Side-chain edits to a nanobody designed against Leptospira PilT

The target is the twitching motility protein PilT from Leptospira, or possibly one domain of it: MKVLVDTSVWIDHLRTPDLELIELLKQGLVLQHPFVIGELSLGRIQNKSDFLNNLRQLPESKIATHKEVFQFAEIRSLASSGIGWIDAHLLASCVISRSSLFTKDKSLRRTAESLSLHVQTKS

The starting binder is a nanobody (VHH): ELQLVESGGGLVQAGGSLTVSCAASGFTFSINAMGWSRQAPGKERELVAAINVFNVIDYADTVKGRFTISRDNAKNTLYLQMNSLKPEDTAMYYCAAARRGGRLLDIGGYGYWGQGTQVTVSG

The site includes the target's helical residues Trp10, Ile22, Leu25, Lys26, Gln27, Phe51, Asn54, Leu55 and Gln57, and its loop residues Gly28, Leu58 and Pro59. Numbering is sequential along each chain and follows no antibody scheme. All structures and binding effects are computed, not measured.

In the starting binder's CDR2, Phe54 lies against target Trp10, Leu25, Asn54, Leu55 and Leu58, flanked by binder Val53 and Val56, while Asp58 forms a salt bridge with target Lys26. In CDR1, Ser30 hydrogen-bonds to target Gln57. In CDR3, Arg103 rests on target Gln27, and Leu104 shares a backbone hydrogen bond with target Lys26. Each variant is compared with the working design, the best one up to that point.

The binder edits Val53Tyr, Phe54Pro and Gly102Leu together are predicted to impair binding severely, and no reliable complex emerges. Val53 originally contacts target Asn54, and Gly102 skims target Leu25, Lys26 and Gly28. Proline removes the aromatic ring from the hydrophobic patch and restricts the backbone, a plausible cause, although either larger side chain could also interfere.

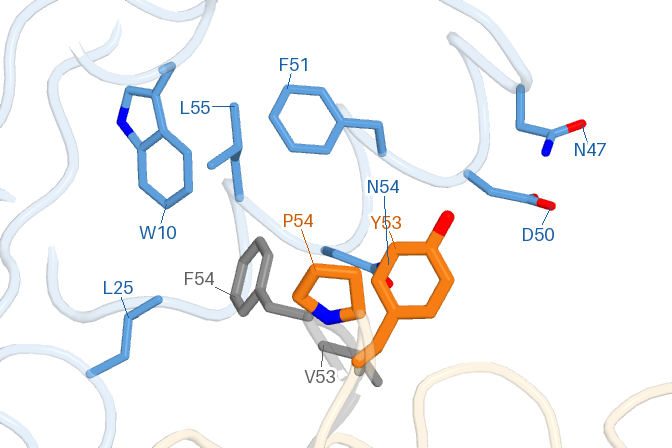
Phe54Pro and Val53Tyr laid onto the earlier pose near target Trp10, Leu25, Phe51 and Asn54, with old side chains gray, new ones orange and target residues blue. Dashes in these pictures mark polar contacts in a single prediction; some don't hold up in repeat predictions, and the text doesn't count them.

Val56Asp is predicted to destabilize the complex greatly. Valine lies against target Ile22, Leu25 and Lys26, whereas the aspartate variant cannot be placed with confidence. The cost of burying a carboxylate against aliphatic side chains probably outweighs any attraction to the lysine.

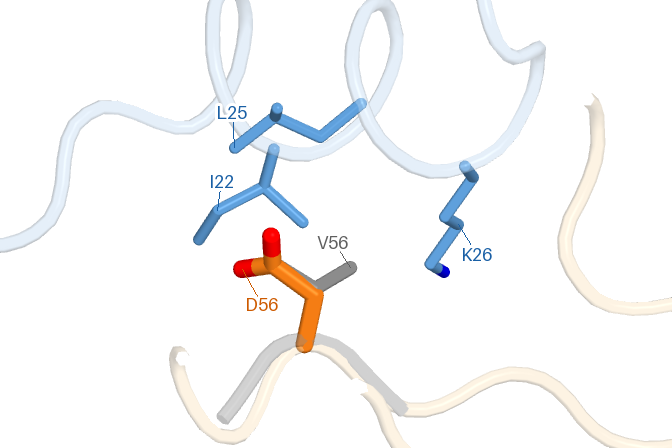
Val56Asp laid onto the earlier pose, with target Ile22, Leu25 and Lys26.

Asn52Ala is predicted to improve binding and enters the working design. The asparagine only grazes target Leu25, and alanine makes no lasting contact, but neighboring binder Val53 now reaches target Gln57. Trimming a poorly engaged polar group may let CDR2 settle closer.

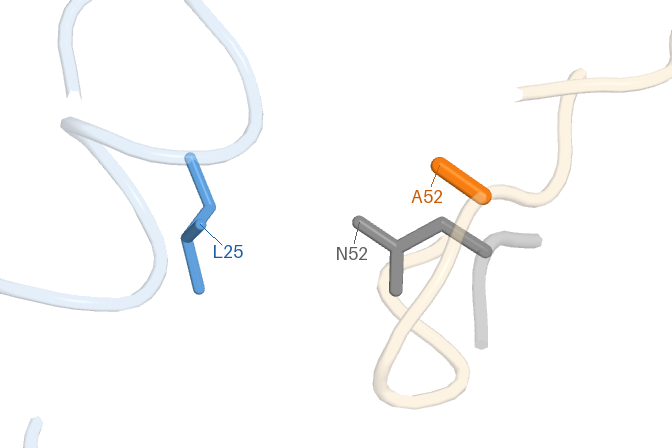
Asn52Ala beside target Leu25.

Arg100Thr leaves predicted binding essentially unchanged and is not adopted. Neither side chain at this CDR3 position holds a contact with the target, consistent with the charge being dispensable.

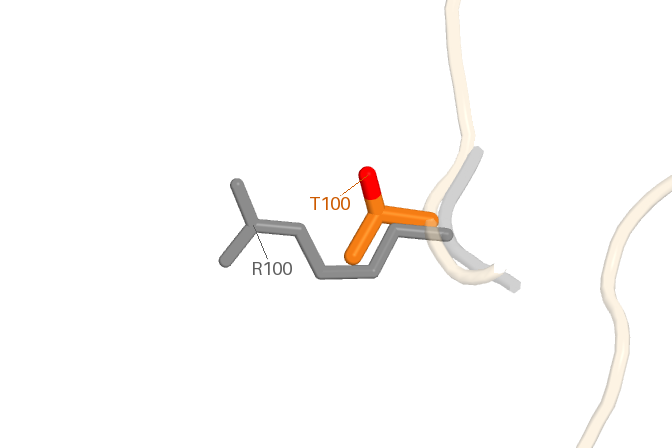
Arg100Thr, with no target residue near enough to draw.

Combining Arg100Thr with Gly101Pro and Gly109Ala is predicted to stabilize the complex, and all three CDR3 edits are kept. Pro101 meets target Pro59, where glycine had no steady contact, while positions 100 and 109 remain unengaged. The new nonpolar contact or a stiffer loop could account for the gain, but neither glycine replacement is tested alone.

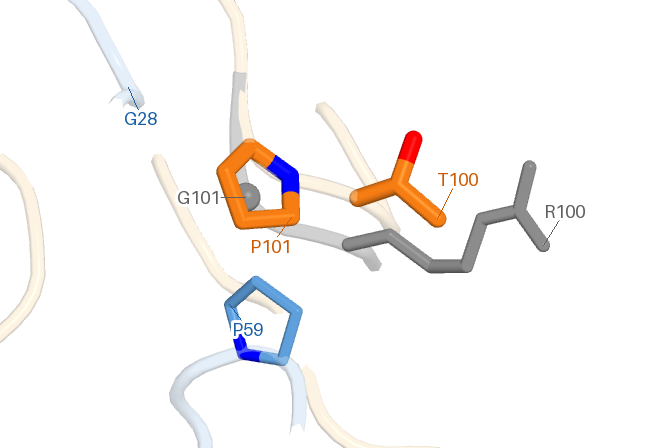
Gly101Pro and Arg100Thr with target Gly28 and Pro59.

A variant carrying Ser30Gln, Ile57Asp and Gly102Gln is predicted to impair binding strongly. Position 30 loses target Gln57, and binder Phe54 loses target Leu58. Positions 57 and 102 remain marginal contacts near target Lys26. The losses suggest a poorer fit that cannot be assigned to one edit.

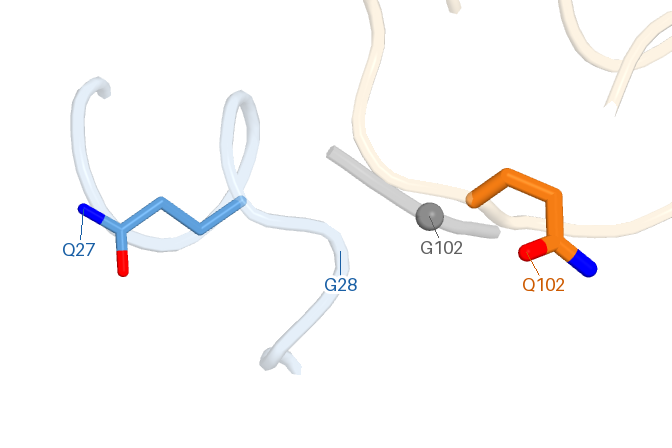
Gly102Gln near target Gln27 and Gly28.

Val53Ile, Ile107Pro and Gly108Ser are together predicted to improve binding and are carried forward. Like valine, Ile53 lies against target Asn54 and Gln57, and the two CDR3 positions stay out of steady contact. Isoleucine may fill the space better, or the loop may be better organized, but the unchanged contacts do not explain the gain.

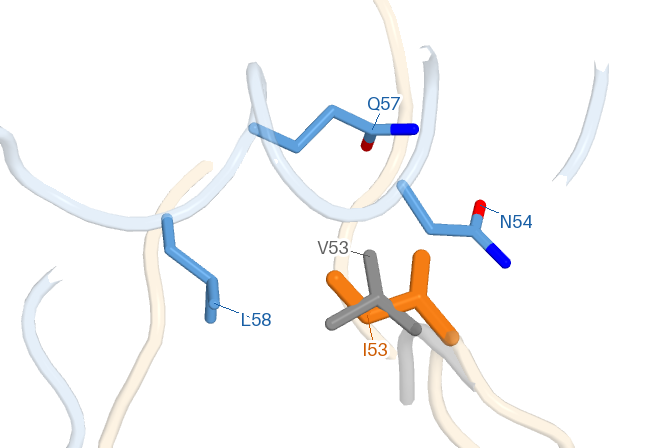
Val53Ile with target Asn54, Gln57 and Leu58.

Pro101Trp is predicted to destabilize the complex, so proline stays. Tryptophan gives up target Pro59 for Leu25, Gly28 and Leu58, and hydrogen-bonds to the Leu25 backbone. Meanwhile, binder Ser30 loses target Gln57. The bulky indole may gain its local contacts at the expense of loop shape or fit elsewhere.

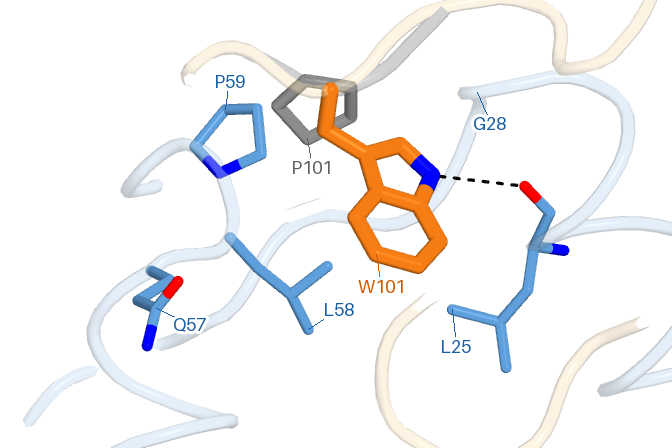
Pro101Trp among target Leu25, Gly28, Gln57, Leu58 and Pro59.

With Ser30Asn, Asn32Ser and Asp58Glu, predicted binding is about the same, and the working design stands. Asn30 touches target Gln57 more lightly than serine does, and position 32 stays peripheral. Glu58 still rests on target Lys26 but lacks the salt bridge, suggesting that this bond is not essential in this combination.

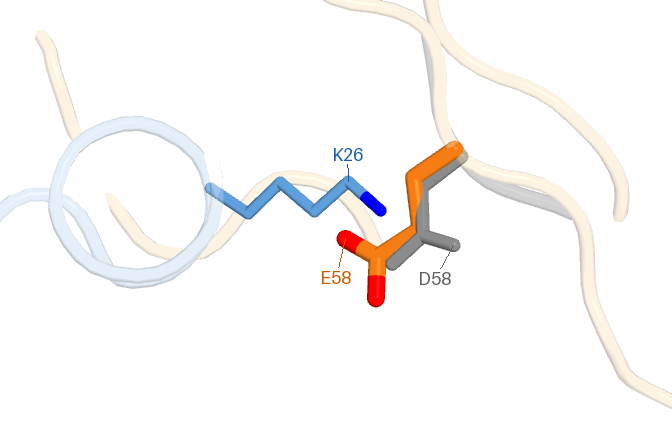
Asp58Glu beside target Lys26.

The combination of Ile53Tyr, Pro101Thr and Arg103Ser is predicted to impair binding substantially. Tyr53 keeps target Asn54 but loses Gln57, and the short Ser103 forfeits arginine's hydrogen bond and packing with target Gln27. Thr101 adds target Leu58 to its Pro59 contact, and binder Phe54 gains a backbone hydrogen bond to target His13. These additions apparently fail to offset the losses.

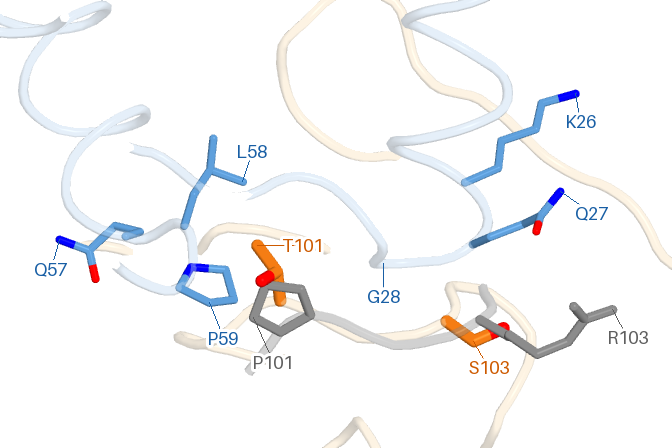
Pro101Thr and Arg103Ser with target Lys26, Gln27, Leu58 and Pro59.

Ile31Leu, Phe54Met and Val56Tyr are jointly predicted to destabilize the complex severely. Leu31 loses a faint contact with target Gln57, and Met54 misses target Leu58. Tyr56 keeps valine's partners and adds target Ile22 and a hydrogen bond to His13. CDR3 also rearranges: Pro101 moves from target Pro59 to Leu29, and Gly102 pairs with the backbone of target Gln27, while binder Arg103 and Leu104 lose their hydrogen bonds. The edits thus appear to shift the interface well beyond their own positions.

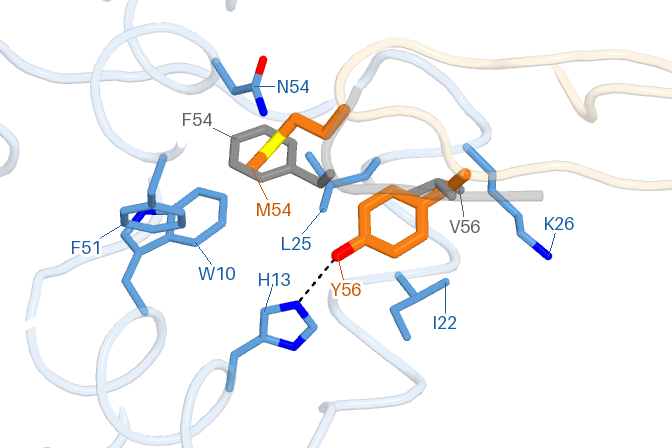
Phe54Met and Val56Tyr with target Trp10, His13, Ile22, Leu25 and Lys26.

Ile31Ser is predicted to impair binding. Both side chains only brush target Gln57, but adjacent binder Ser30 loses its packing on that residue. Isoleucine may therefore contribute indirectly, by supporting the shape of CDR1.

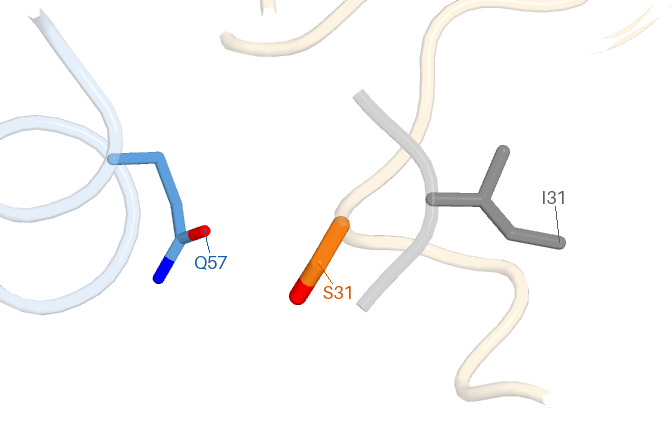
Ile31Ser near target Gln57, with the old binder laid onto the new pose.

Asp58Leu is predicted to destabilize the complex greatly, leaving no dependable binding mode. Aspartate both lies against target Lys26 and pairs with its charge. Because glutamate is tolerated without the salt bridge in an earlier combination, the likelier requirement is an acidic, or at least polar, group beside the lysine.

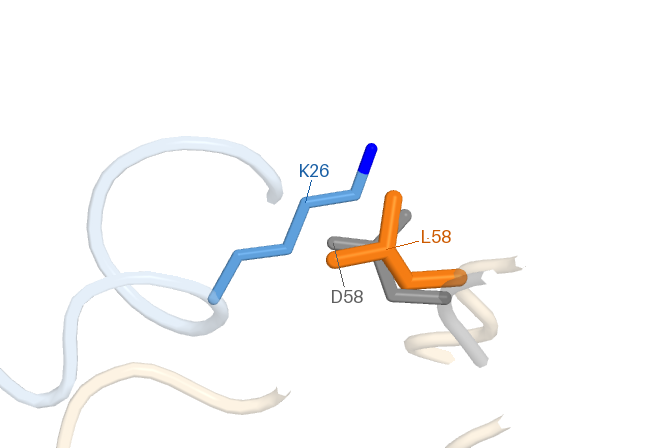
Asp58Leu beside target Lys26.

On its own, Phe54Met is predicted to impair binding strongly. Methionine retains target Trp10, Phe51, Asn54 and Leu55 but loses Leu25 and Leu58. Binder Ile53 also loses target Asn54, while Pro101 picks up target Gly28. Hydrophobicity alone seems insufficient here, since a thin, flexible chain covers less of the patch than a flat ring.

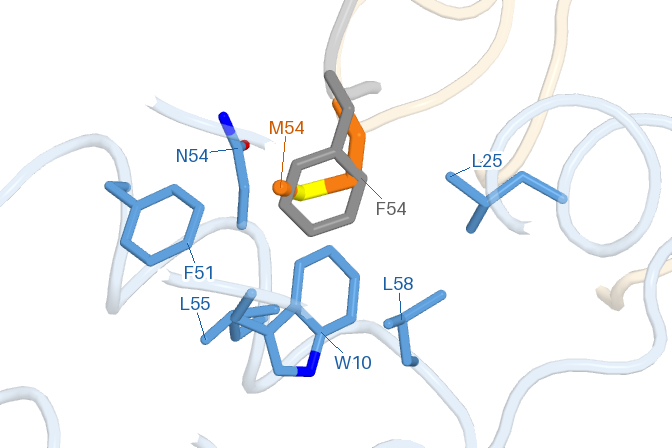
Phe54Met with target Trp10, Leu25, Phe51, Asn54, Leu55 and Leu58.

Together, Ser30Leu, Phe54Val and Asp58Glu are predicted to destabilize the complex severely. No credible arrangement is found, so the former contacts with target Gln57, the hydrophobic patch and Lys26 cannot be followed. Valine is probably too short to replace the ring, although its effect is not isolated.

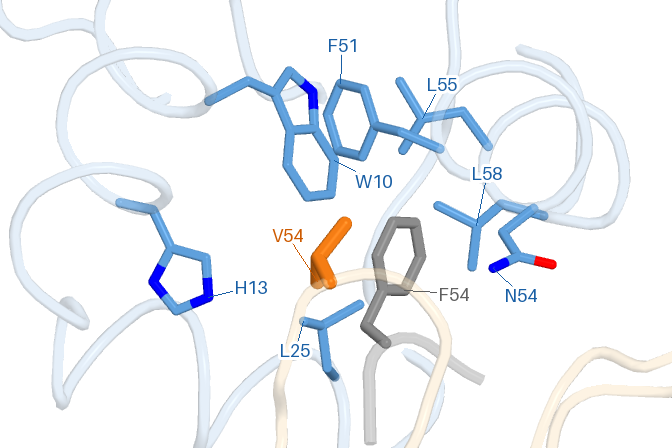
Phe54Val with target Trp10, His13, Leu25, Phe51, Leu55 and Leu58.

A variant with Asn32Tyr, Ile53Leu and Arg103Tyr is predicted to impair binding greatly. Leu53 keeps target Asn54 and Gln57, but Tyr32 loses a light contact with target Gln57, and Tyr103 no longer engages target Gln27. Binder Ser30 trades target Gln57 for a backbone hydrogen bond to Asn54, and binder Ile31 settles on target Asn53 and Gln57. In CDR3, Pro101 leaves target Pro59 and Leu104 loses its backbone bond to target Lys26. This loosening of CDR3 plausibly outweighs the new CDR1 contacts.

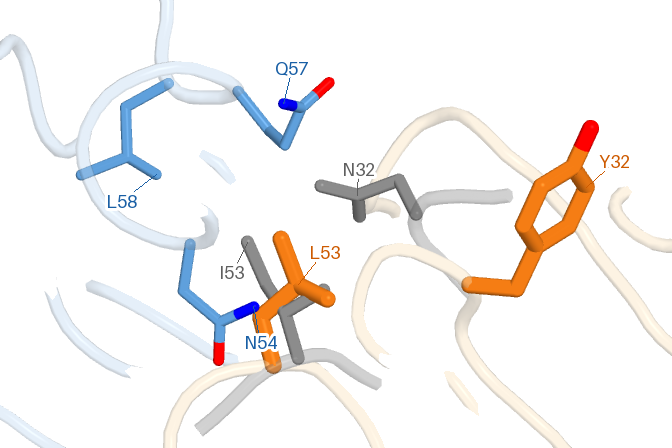
Ile53Leu and Asn32Tyr with target Asn54, Gln57 and Leu58.

Phe54Tyr is predicted to destabilize the complex drastically, and the binder cannot be positioned reliably. The edit adds only a hydroxyl to a ring surrounded by target Trp10, Leu25, Phe51, Asn54, Leu55 and Leu58. This largely nonpolar pocket probably lacks the room or a suitable hydrogen-bond partner for it.

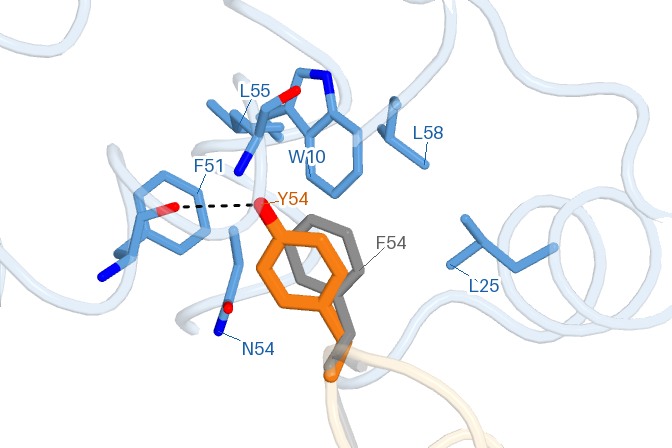
Phe54Tyr with target Trp10, Leu25, Phe51, Asn54, Leu55 and Leu58.

The best design overall carries Asn52Ala, Val53Ile, Arg100Thr, Gly101Pro, Ile107Pro, Gly108Ser and Gly109Ala. It is predicted to bind far better than the starting nanobody, and its interface is modelled with confidence.

Its sequence is: ELQLVESGGGLVQAGGSLTVSCAASGFTFSINAMGWSRQAPGKERELVAAIAIFNVIDYADTVKGRFTISRDNAKNTLYLQMNSLKPEDTAMYYCAAARTPGRLLDPSAYGYWGQGTQVTVSG

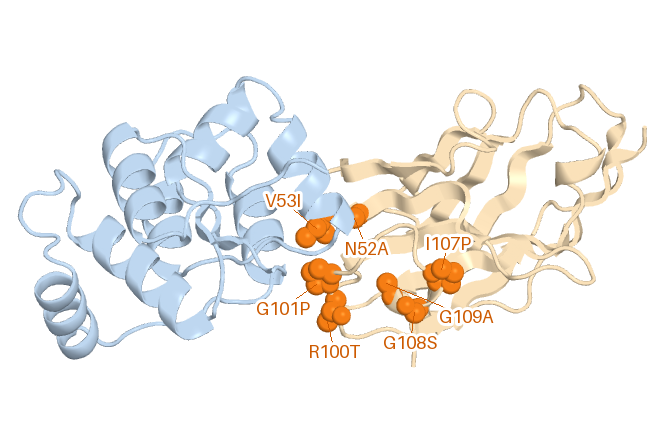
The whole final complex, with the target pale blue, the binder pale orange and side chains that differ from the start as orange spheres.

Against this target, the predictions favor an interface centered on CDR2, with phenylalanine at binder position 54 filling the pocket around target Trp10, Leu25, Phe51, Leu55 and Leu58. Around it they favor a small residue at 52, a beta-branched aliphatic one at 53, valine at 56 and an acidic side chain at 58 facing target Lys26. The favored rim has Ser30 on target Gln57, apparently supported by binder Ile31, together with Pro101 on target Pro59, Arg103 hydrogen-bonded to target Gln27, and the Leu104 backbone paired with target Lys26. A less glycine-rich CDR3 may also help, though that evidence, like the evidence for positions 30, 53 and 103, comes from combined edits.

The predictions disfavor methionine or tyrosine at binder position 54, aspartate at 56, leucine at 58, serine at 31 and tryptophan at 101. They also argue against larger side chains that win new contacts while dislodging those already made by CDR1 or CDR3.